Student: The target is a bacterial cupin type-2 domain-containing protein, with this sequence: MPATTFTNLAKEVDIPDDGTISKTLYQDDRLKVVLFGFAAGQELSEHTAAVPAVLQFLDGEATVTLGGDEFVSQPNTFVHMPANLPHSIAAKKPTRMLLLLLKTPK

The starting binder is a nanobody: QVQLQESGGGLVQAGGSLRLSCTTSGLTYDLHPLSWFRQAPGEEREFVGAIIWALEVTDYADSVKGRFTISRDNAKNTFYLQMNSLKTEDTAVYYCAASTTWRFRYPESYDYWGQGTQVTVSS

Co-folded model of the target and the binder:
């Protein structure tokens, strides 16, 4: 199986003036990689996921909630979340965020 | 053009089950949250649940958790609402909808709507 390579993740999405874009960059039975581009003021509503996940913020600034705790992201902020942890994201500025879903093959 | 079409509504006794279908055209599921809403006469539209493909998440209103299940058939551009243990208060017109934003619990965030299918739960 060949490697999947992105030499500049920030170039993989163009953030719209208003709205949110997402792009699945890679997917198999163990890993799904999605890149989000949030315009300022865009939100990802609070939810849970059944698998652990990583959020890697590339640029921008967003308010992040994690299980009742809240912080503001910076470029290069890394988050690991266990399964079933409630979380939300609200972009204050145009924000790019990488999502990794860590799946277990059945 | 983007189109959504509900089917599968009808009359069912309390405690019964019903499965609604939403057939879509002109959408890619990996770009849009897909949701079910319902509206009883004289009420505002109420969020029932959503499937968010990019996140691999289904999410539900508290009033239906454990009774309703959303699923998708990847091959058919169709997603479903399985409704079990139905109650008379579940009586409503059910709508499927697609959003261009990720504020998926709010009806004002949805740009594309089906025409609705009536579900009536008798006691």
């Amino acid at each position: 199986m060949p490697a999947t390579t992105f030499t500049n993740l920030a170039k993989e999405v163009d953030i719209p003036d208003d709205g949110t874009i997402s792009k699945t960059l890679y997917q198999d039975d163990r890993l799904k990689v999605v890149l989000f581009g949030f315009a300022a003021g865009q939100e990802l509503s609070e939810h849970t996921a059944a698998v652990p996940a990583v959020l890697q913020f590339l640029d921008g600034e967003a308010t992040v909630t994690l299980g009742g705790d809240e912080f503001v992201s910076q470029p290069n902020t890394f988050v690991h979340m266990p399964a079933n942890l409630p979380h939300s994201i609200a972009a204050k500025k145009p924000t790019r965020m990488l999502l990794l879903l860590l799946k277990t093959p059945k | 053009q983007v189109q959504l079409q509900e089917s599968g509504g009808g009359l069912v006794q309390a405690g019964g089950s019903l499965r609604l279908s939403c057939t879509t055209s002109g959408l890619t599921y990996d770009l849009h949250p897909l949701s079910w809403f319902r509206q009883a006469p004289g009420e505002e539209r109420e969020f029932v649940g959503a499937i968010i493909w990019a996140l691999e998440v289904t999410d539900y209103a508290d009033s239906v958790k454990g009774r309703f299940t959303i699923s998708r058939d990847n091959a058919k551009n169709t997603f479903y609402l399985q409704m079990n243990s139905l109650k008379t208060e579940d009586t409503a017109v059910y709508y499927c909808a697609a959003s261009t934003t990720w504020r998926f619990r709010y009806p004002e965030s949805y740009d594309y709507w089906g025409q609705g299918t009536q579900v009536t739960v008798s006691s």

Numbering runs sequentially along each chain, not by an antibody scheme. How does the nanobody sit on the target?

Tutor: It has no reliable pose, so no contacts can be assigned to it. Every structure here is computed rather than measured, as is every verdict on whether an edit helps, hurts or leaves binding alone.

Student: The first trial edits all three binding loops, with D30G in CDR1, V57Y in CDR2 and R103Y in CDR3. What happens?

Tutor: The old residues have no known partners, and the combination is predicted to weaken binding. The variant also lacks a dependable pose, so contacts cannot explain the decline. The start remains the working design.

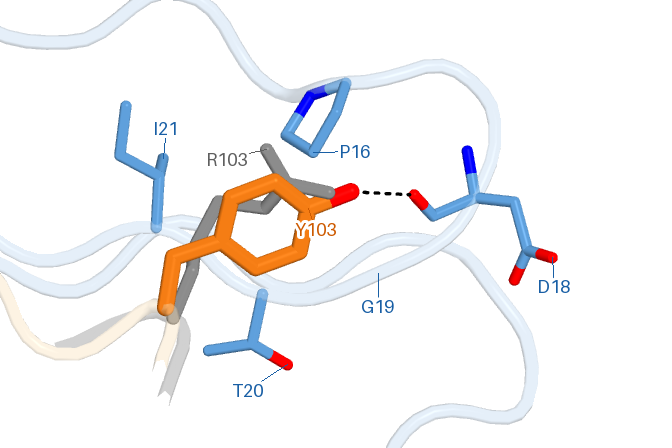
R103Y near target P16, D18 and T20, with the old binder laid onto the new pose; old side chains are gray, new ones orange and target residues blue. In every panel, a dashed line is a polar contact in that particular model; some don't hold up in repeat predictions, and the text doesn't count them.

Student: What about T101S and F104Y, two CDR3 positions with no established contacts?

Tutor: They are predicted to be tolerated. Binder S101 grazes target Q42 and binder Y104 rests against target S45, but these contacts bring no clear gain, and neither edit is kept.

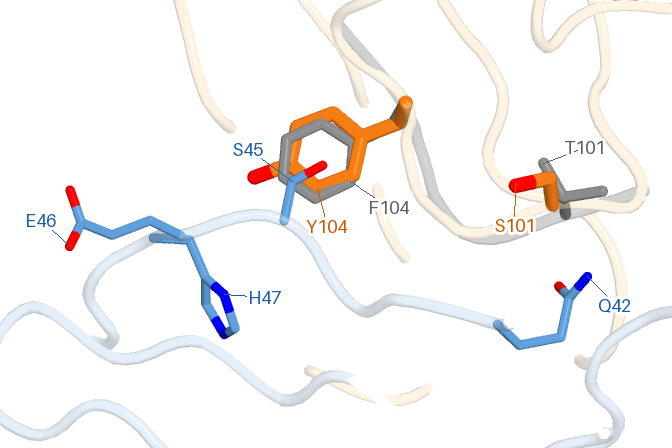
F104Y and T101S with target Q42, S45, E46 and H47.

Student: Next, D30S removes a charge from CDR1 and T100Y adds a ring to CDR3.

Tutor: Neither old residue has a defined partner. Together the edits are predicted to diminish binding. With the pose still uncertain there is no structural explanation, and both are dropped.

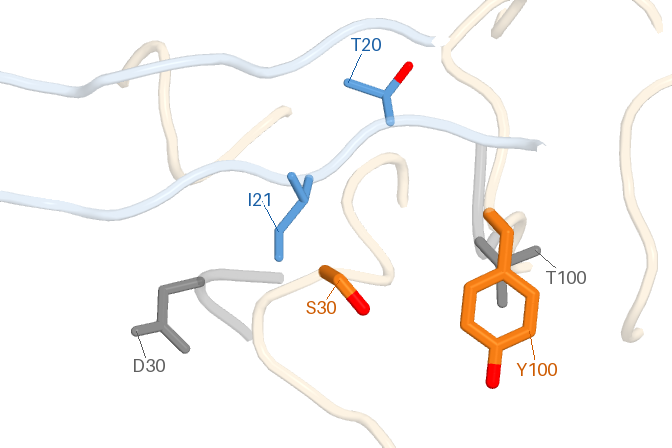
T100Y and D30S with target T20 and I21.

Student: A54V enlarges a CDR2 side chain, while W102L shrinks one in CDR3. Again the old residues have no assigned contacts. How does that go?

Tutor: It is predicted to boost binding greatly, and this becomes the working design. Binder V54 packs against target V34 and F36 and makes a backbone hydrogen bond to target K32. Binder L102 lies against target F36 and L44, while its backbone hydrogen-bonds with target S45, including a backbone-to-backbone bond.

Both side chains thus reach a hydrophobic patch on the target's strands. Valine may fill space that alanine leaves empty, and leucine may fit where tryptophan is too bulky, but the two edits share the credit.

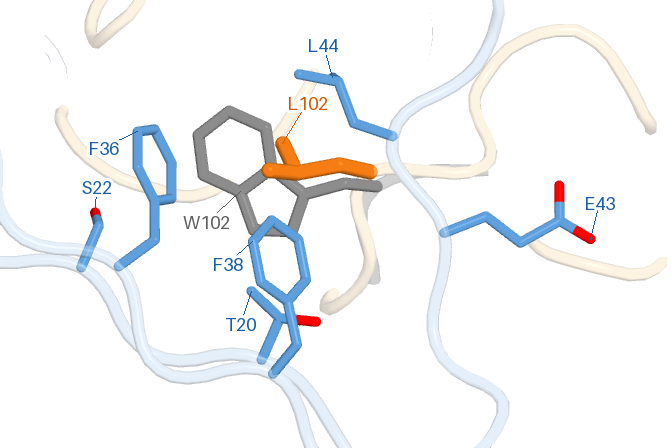
W102L with target F36, F38, E43 and L44.

Student: In that pose, what does binder R103 touch, and what does R103D do?

Tutor: R103 packs against target E43 and forms a salt bridge with it. The charge reversal is predicted to be damaging. D103 gains a hydrogen bond to target S45 but puts its negative charge close to E43. In this setting the new bond probably fails to repay the lost attraction, so arginine stays.

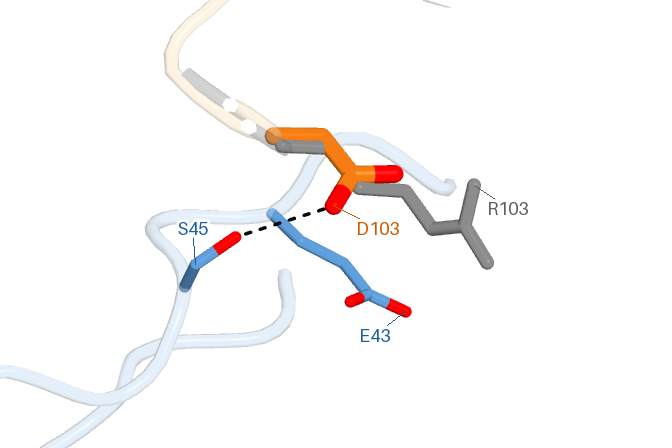
R103D with target E43 and S45.

Student: Further along CDR3, how do F104Y and R105D fare?

Tutor: Binder F104 packs on target S45 and hydrogen-bonds to it through the backbone, while binder R105 only brushes target S45 and E46. The pair is predicted to weaken binding severely and is discarded. No reliable pose remains. Aspartate near E46 could be repelled, or the tyrosine hydroxyl could fit poorly, and this trial cannot separate the two.

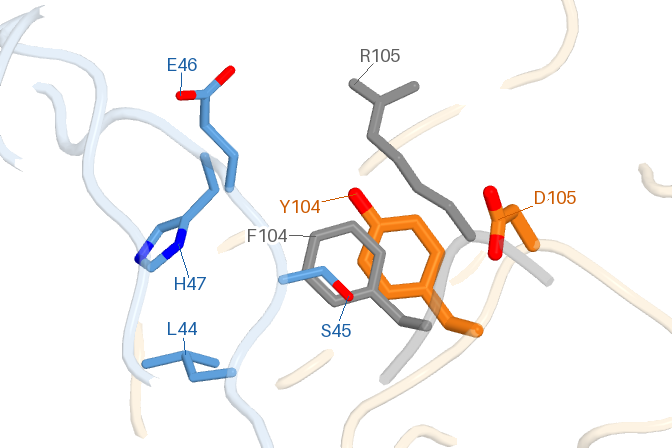
F104Y and R105D with target L44, S45, E46 and H47.

Student: And F104T alone, replacing the ring that lies against target S45?

Tutor: That is predicted to diminish binding sharply, so phenylalanine is retained. The pose becomes uncertain. Threonine has the same backbone groups available for hydrogen bonding, which suggests that the large ring matters, through its packing or by holding CDR3 in shape.

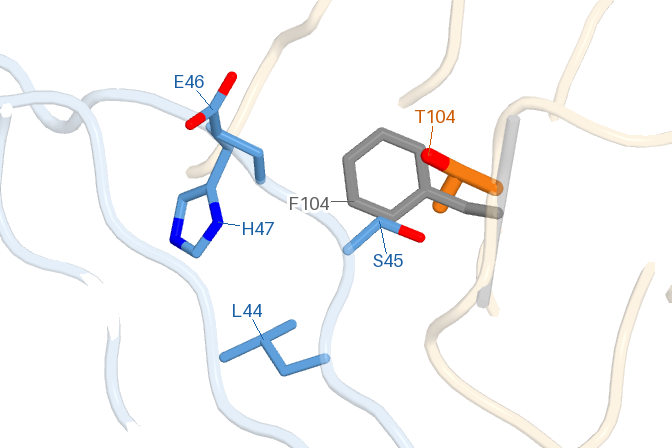
F104T laid onto the earlier design's pose, with target L44, S45, E46 and H47.

Student: Suppose the same two residues beside target S45 take F104L and R105S instead.

Tutor: The pair is predicted to be highly damaging and is not kept. Binder L104 only skims S45, and binder S105 has no lasting contact. Elsewhere, binder L55 loses target H47 and binder L102 loses target F36. The shorter side chains may loosen the loop enough to disturb the hydrophobic patch, though neither can be blamed alone.

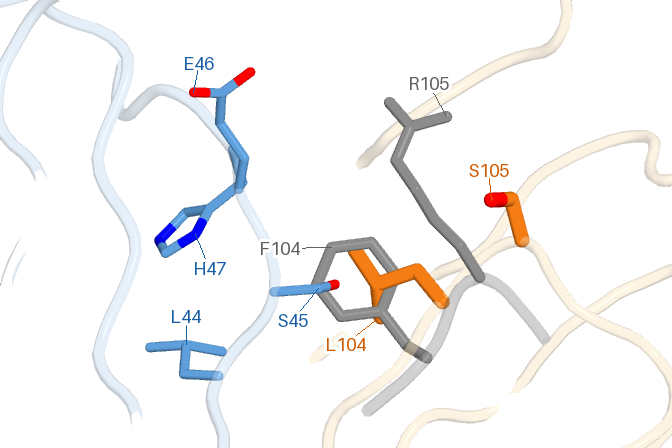
F104L and R105S with target L44, S45, E46 and H47.

Student: What about D30S, R103L and F104Y together?

Tutor: Binder D30 lightly touches target S22, R103 makes the salt bridge to target E43, and F104 sits on target S45. A large weakening of binding is predicted, and the working design stands. The variant has no trustworthy pose. Leucine cannot pair with the charge of E43, which may contribute, but the other edits could matter as well.

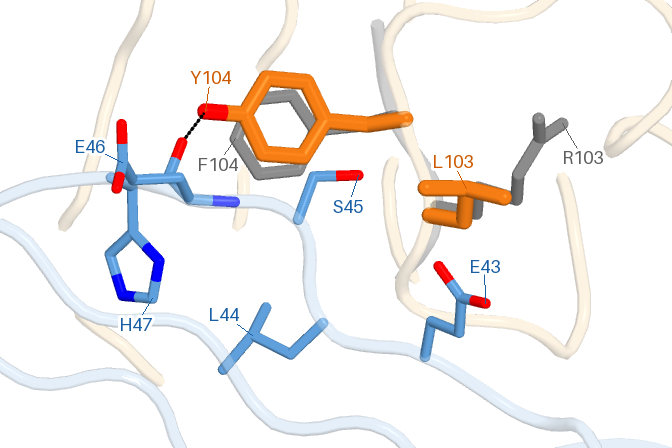
F104Y and R103L with target E43, L44, S45, E46 and H47.

Student: The next trial combines V54I and L55G in CDR2 with R105F in CDR3.

Tutor: Binder V54 covers target V34 and F36, binder L55 packs against target F36, L44 and H47, and R105 is at the fringe near target S45 and E46. These edits are predicted to diminish binding greatly and are set aside. The binder no longer settles into a clear pose. Glycine strips away a hydrophobic side chain and makes the loop more flexible, a plausible cause that this trial does not isolate.

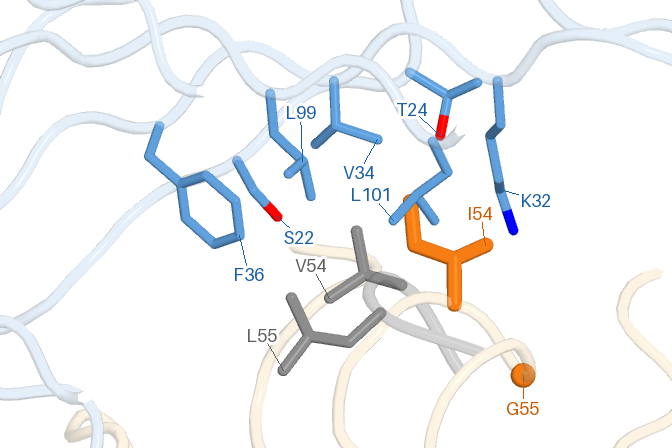
V54I and L55G with target K32, V34, F36, L99 and L101.

Student: What does H32Q do in the binder's CDR1?

Tutor: H32 makes no persistent contact with the target, and the edit is predicted to be tolerated. Q32 makes none either, which probably explains the lack of change. The working design keeps histidine.

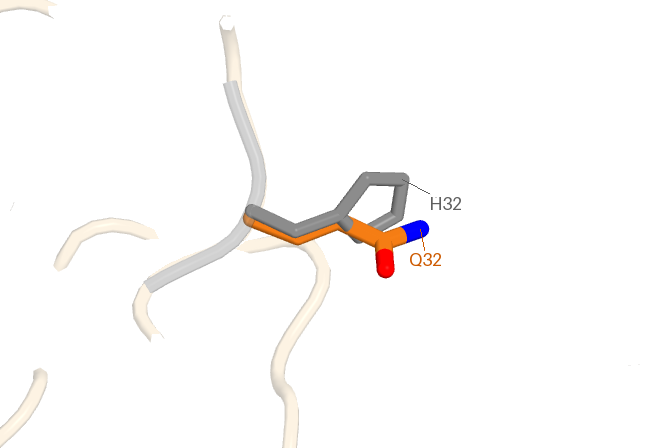
H32Q, with no target residue close enough to be drawn.

Student: How about L55V, L102Q and R103K?

Tutor: Both binder leucines touch target F36 and L44, and R103 pairs with target E43. The set is predicted to be severely damaging, so none of it carries forward. There is no dependable pose. Lysine preserves the positive charge, but valine shortens one hydrophobic contact and glutamine makes the other polar. Poorer coverage of the patch is a reasonable guess.

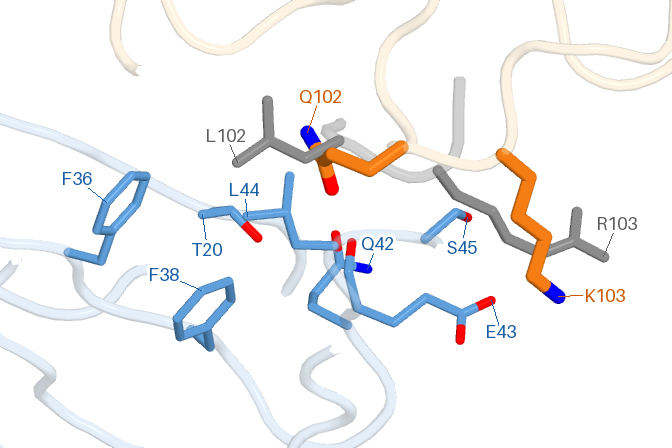
L102Q and R103K with target F36, F38, E43, L44 and S45.

Student: And L102M with F104T, changing the leucine on target F36 and L44 and the ring on target S45?

Tutor: This is predicted to weaken binding greatly, and both edits are dropped. The pose is again unresolved. F104T does comparable harm by itself, so we learn little about methionine at 102.

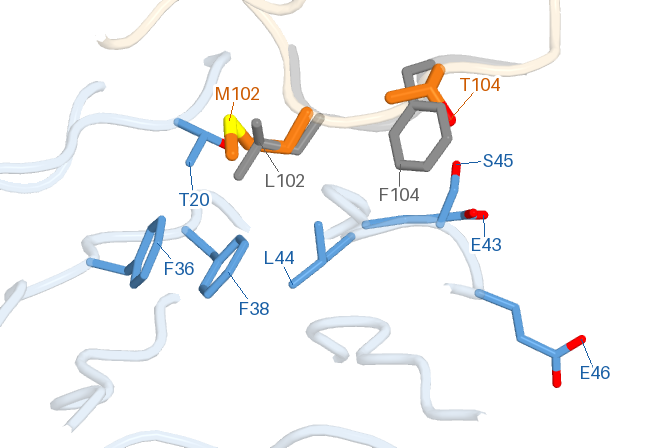
L102M and F104T laid onto the earlier design's pose, with target F36, F38, L44 and S45.

Student: R105K swaps one positive residue for another, where arginine just brushes target S45 and E46. What is the result?

Tutor: It is predicted to strengthen binding, and it joins the working design. Binder K105 packs against S45 and hydrogen-bonds to the backbone of E46, although binder L55 loses its contact with target H47. Lysine's compact amino group may reach that backbone more easily than arginine's broad, flat tip.

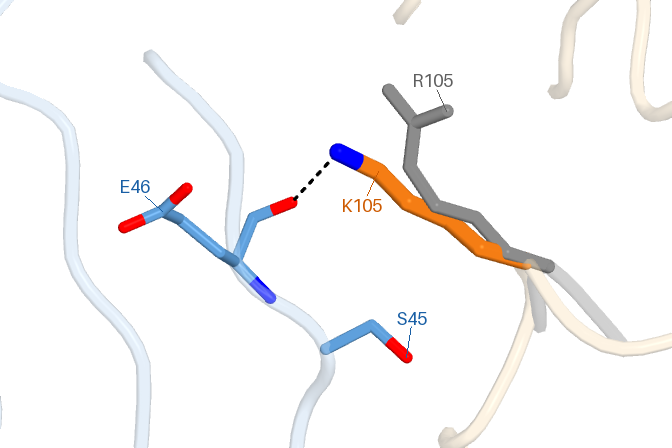
R105K with target S45 and E46.

Student: Next come W53E in CDR2, and R103D and Y106R in CDR3.

Tutor: Binder W53 makes a backbone hydrogen bond to target K32, R103 has its salt bridge with target E43, and Y106 grazes target S45. The trio is predicted to be advantageous, and all three enter the working design.

Binder E53 keeps the bond to K32. D103 packs on E43, bonds with it backbone to backbone and hydrogen-bonds to S45, though the like charges remain close. R106 has no steady contact. Binder L55 loses target L44, and binder D59 loses target H47.

R103D alone is predicted to be damaging in the earlier design, so its surroundings seem to matter. The added backbone bond may offset the repulsion, or E53 may suit the positive K32 nearby. No single edit can take the credit.

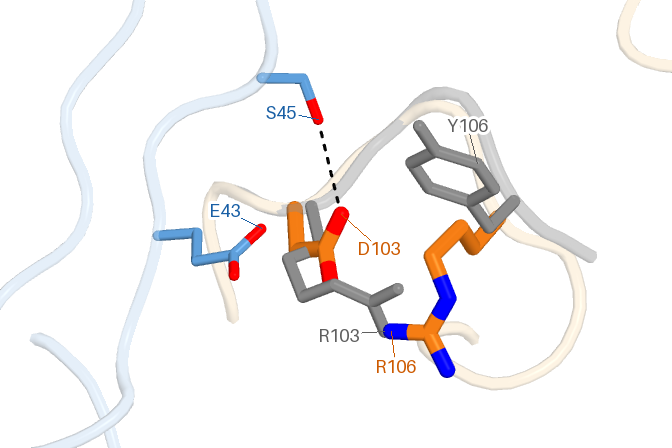
R103D and Y106R with target E43 and S45.

Student: What about H32Q together with P33V, both in CDR1?

Tutor: Neither old residue holds a steady contact with the target. The pair is predicted to boost binding and is carried forward. The new residues make no steady contact either, but binder D30 gains a hydrogen bond to target S22. Replacing the rigid proline may let CDR1 shift into place. The earlier neutral result for H32Q points toward P33V, but that edit is never tested alone.

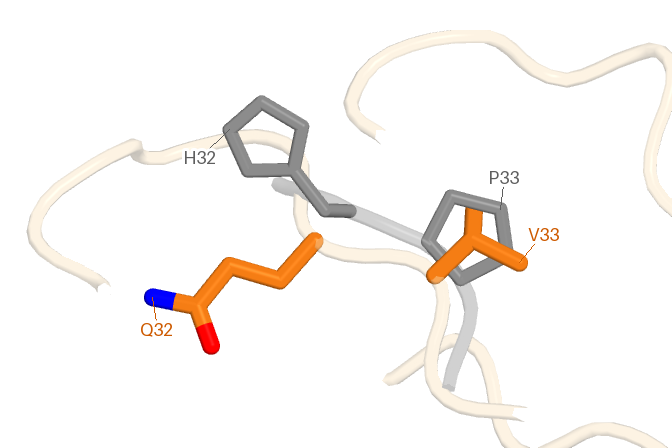
H32Q and P33V, with no target residue near enough to be drawn.

Student: Which design is best overall?

Tutor: This last one, which carries H32Q, P33V, W53E, A54V, W102L, R103D, R105K and Y106R. It has a confidently modelled interface and is predicted to bind far more strongly than the start. Its sequence is: QVQLQESGGGLVQAGGSLRLSCTTSGLTYDLQVLSWFRQAPGEEREFVGAIIEVLEVTDYADSVKGRFTISRDNAKNTFYLQMNSLKTEDTAVYYCAASTTLDFKRPESYDYWGQGTQVTVSS

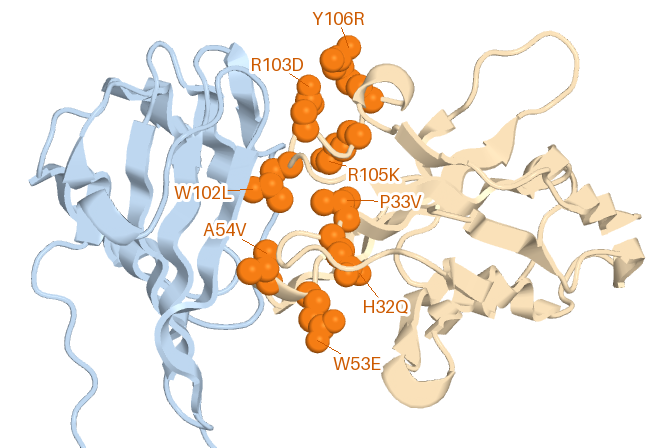
The whole final complex, with the target pale blue, the binder pale orange and side chains that differ from the start as orange spheres.

Student: So what does this target want from a binder?

Tutor: The predictions favor aliphatic side chains on the hydrophobic patch around target F36. Binder V54, L55 and L102 all touch it, with V54 also reaching target V34, and L102 reaching target F38 and L44.

They also favor a CDR3 that hydrogen-bonds along target E43 to E46, with phenylalanine at 104 against target S45 and H47, and lysine at 105 bonding to the E46 backbone. Position 103 depends on context: arginine offers a salt bridge, while aspartate is favored only in company with other edits.

Around the rim, binder E56 forms salt bridges with target K32 and K103 and a hydrogen bond to target Q27, so an acidic side chain seems to suit it, though no trial varies it. Binder D30 bonds to target S22, and binder V57 and D59 rest on target H47.

The predictions argue most directly against a small side chain at 104. Less certainly, since these edits come in groups, they disfavor shrinking L55, making 102 polar or giving up the positive charge at 105.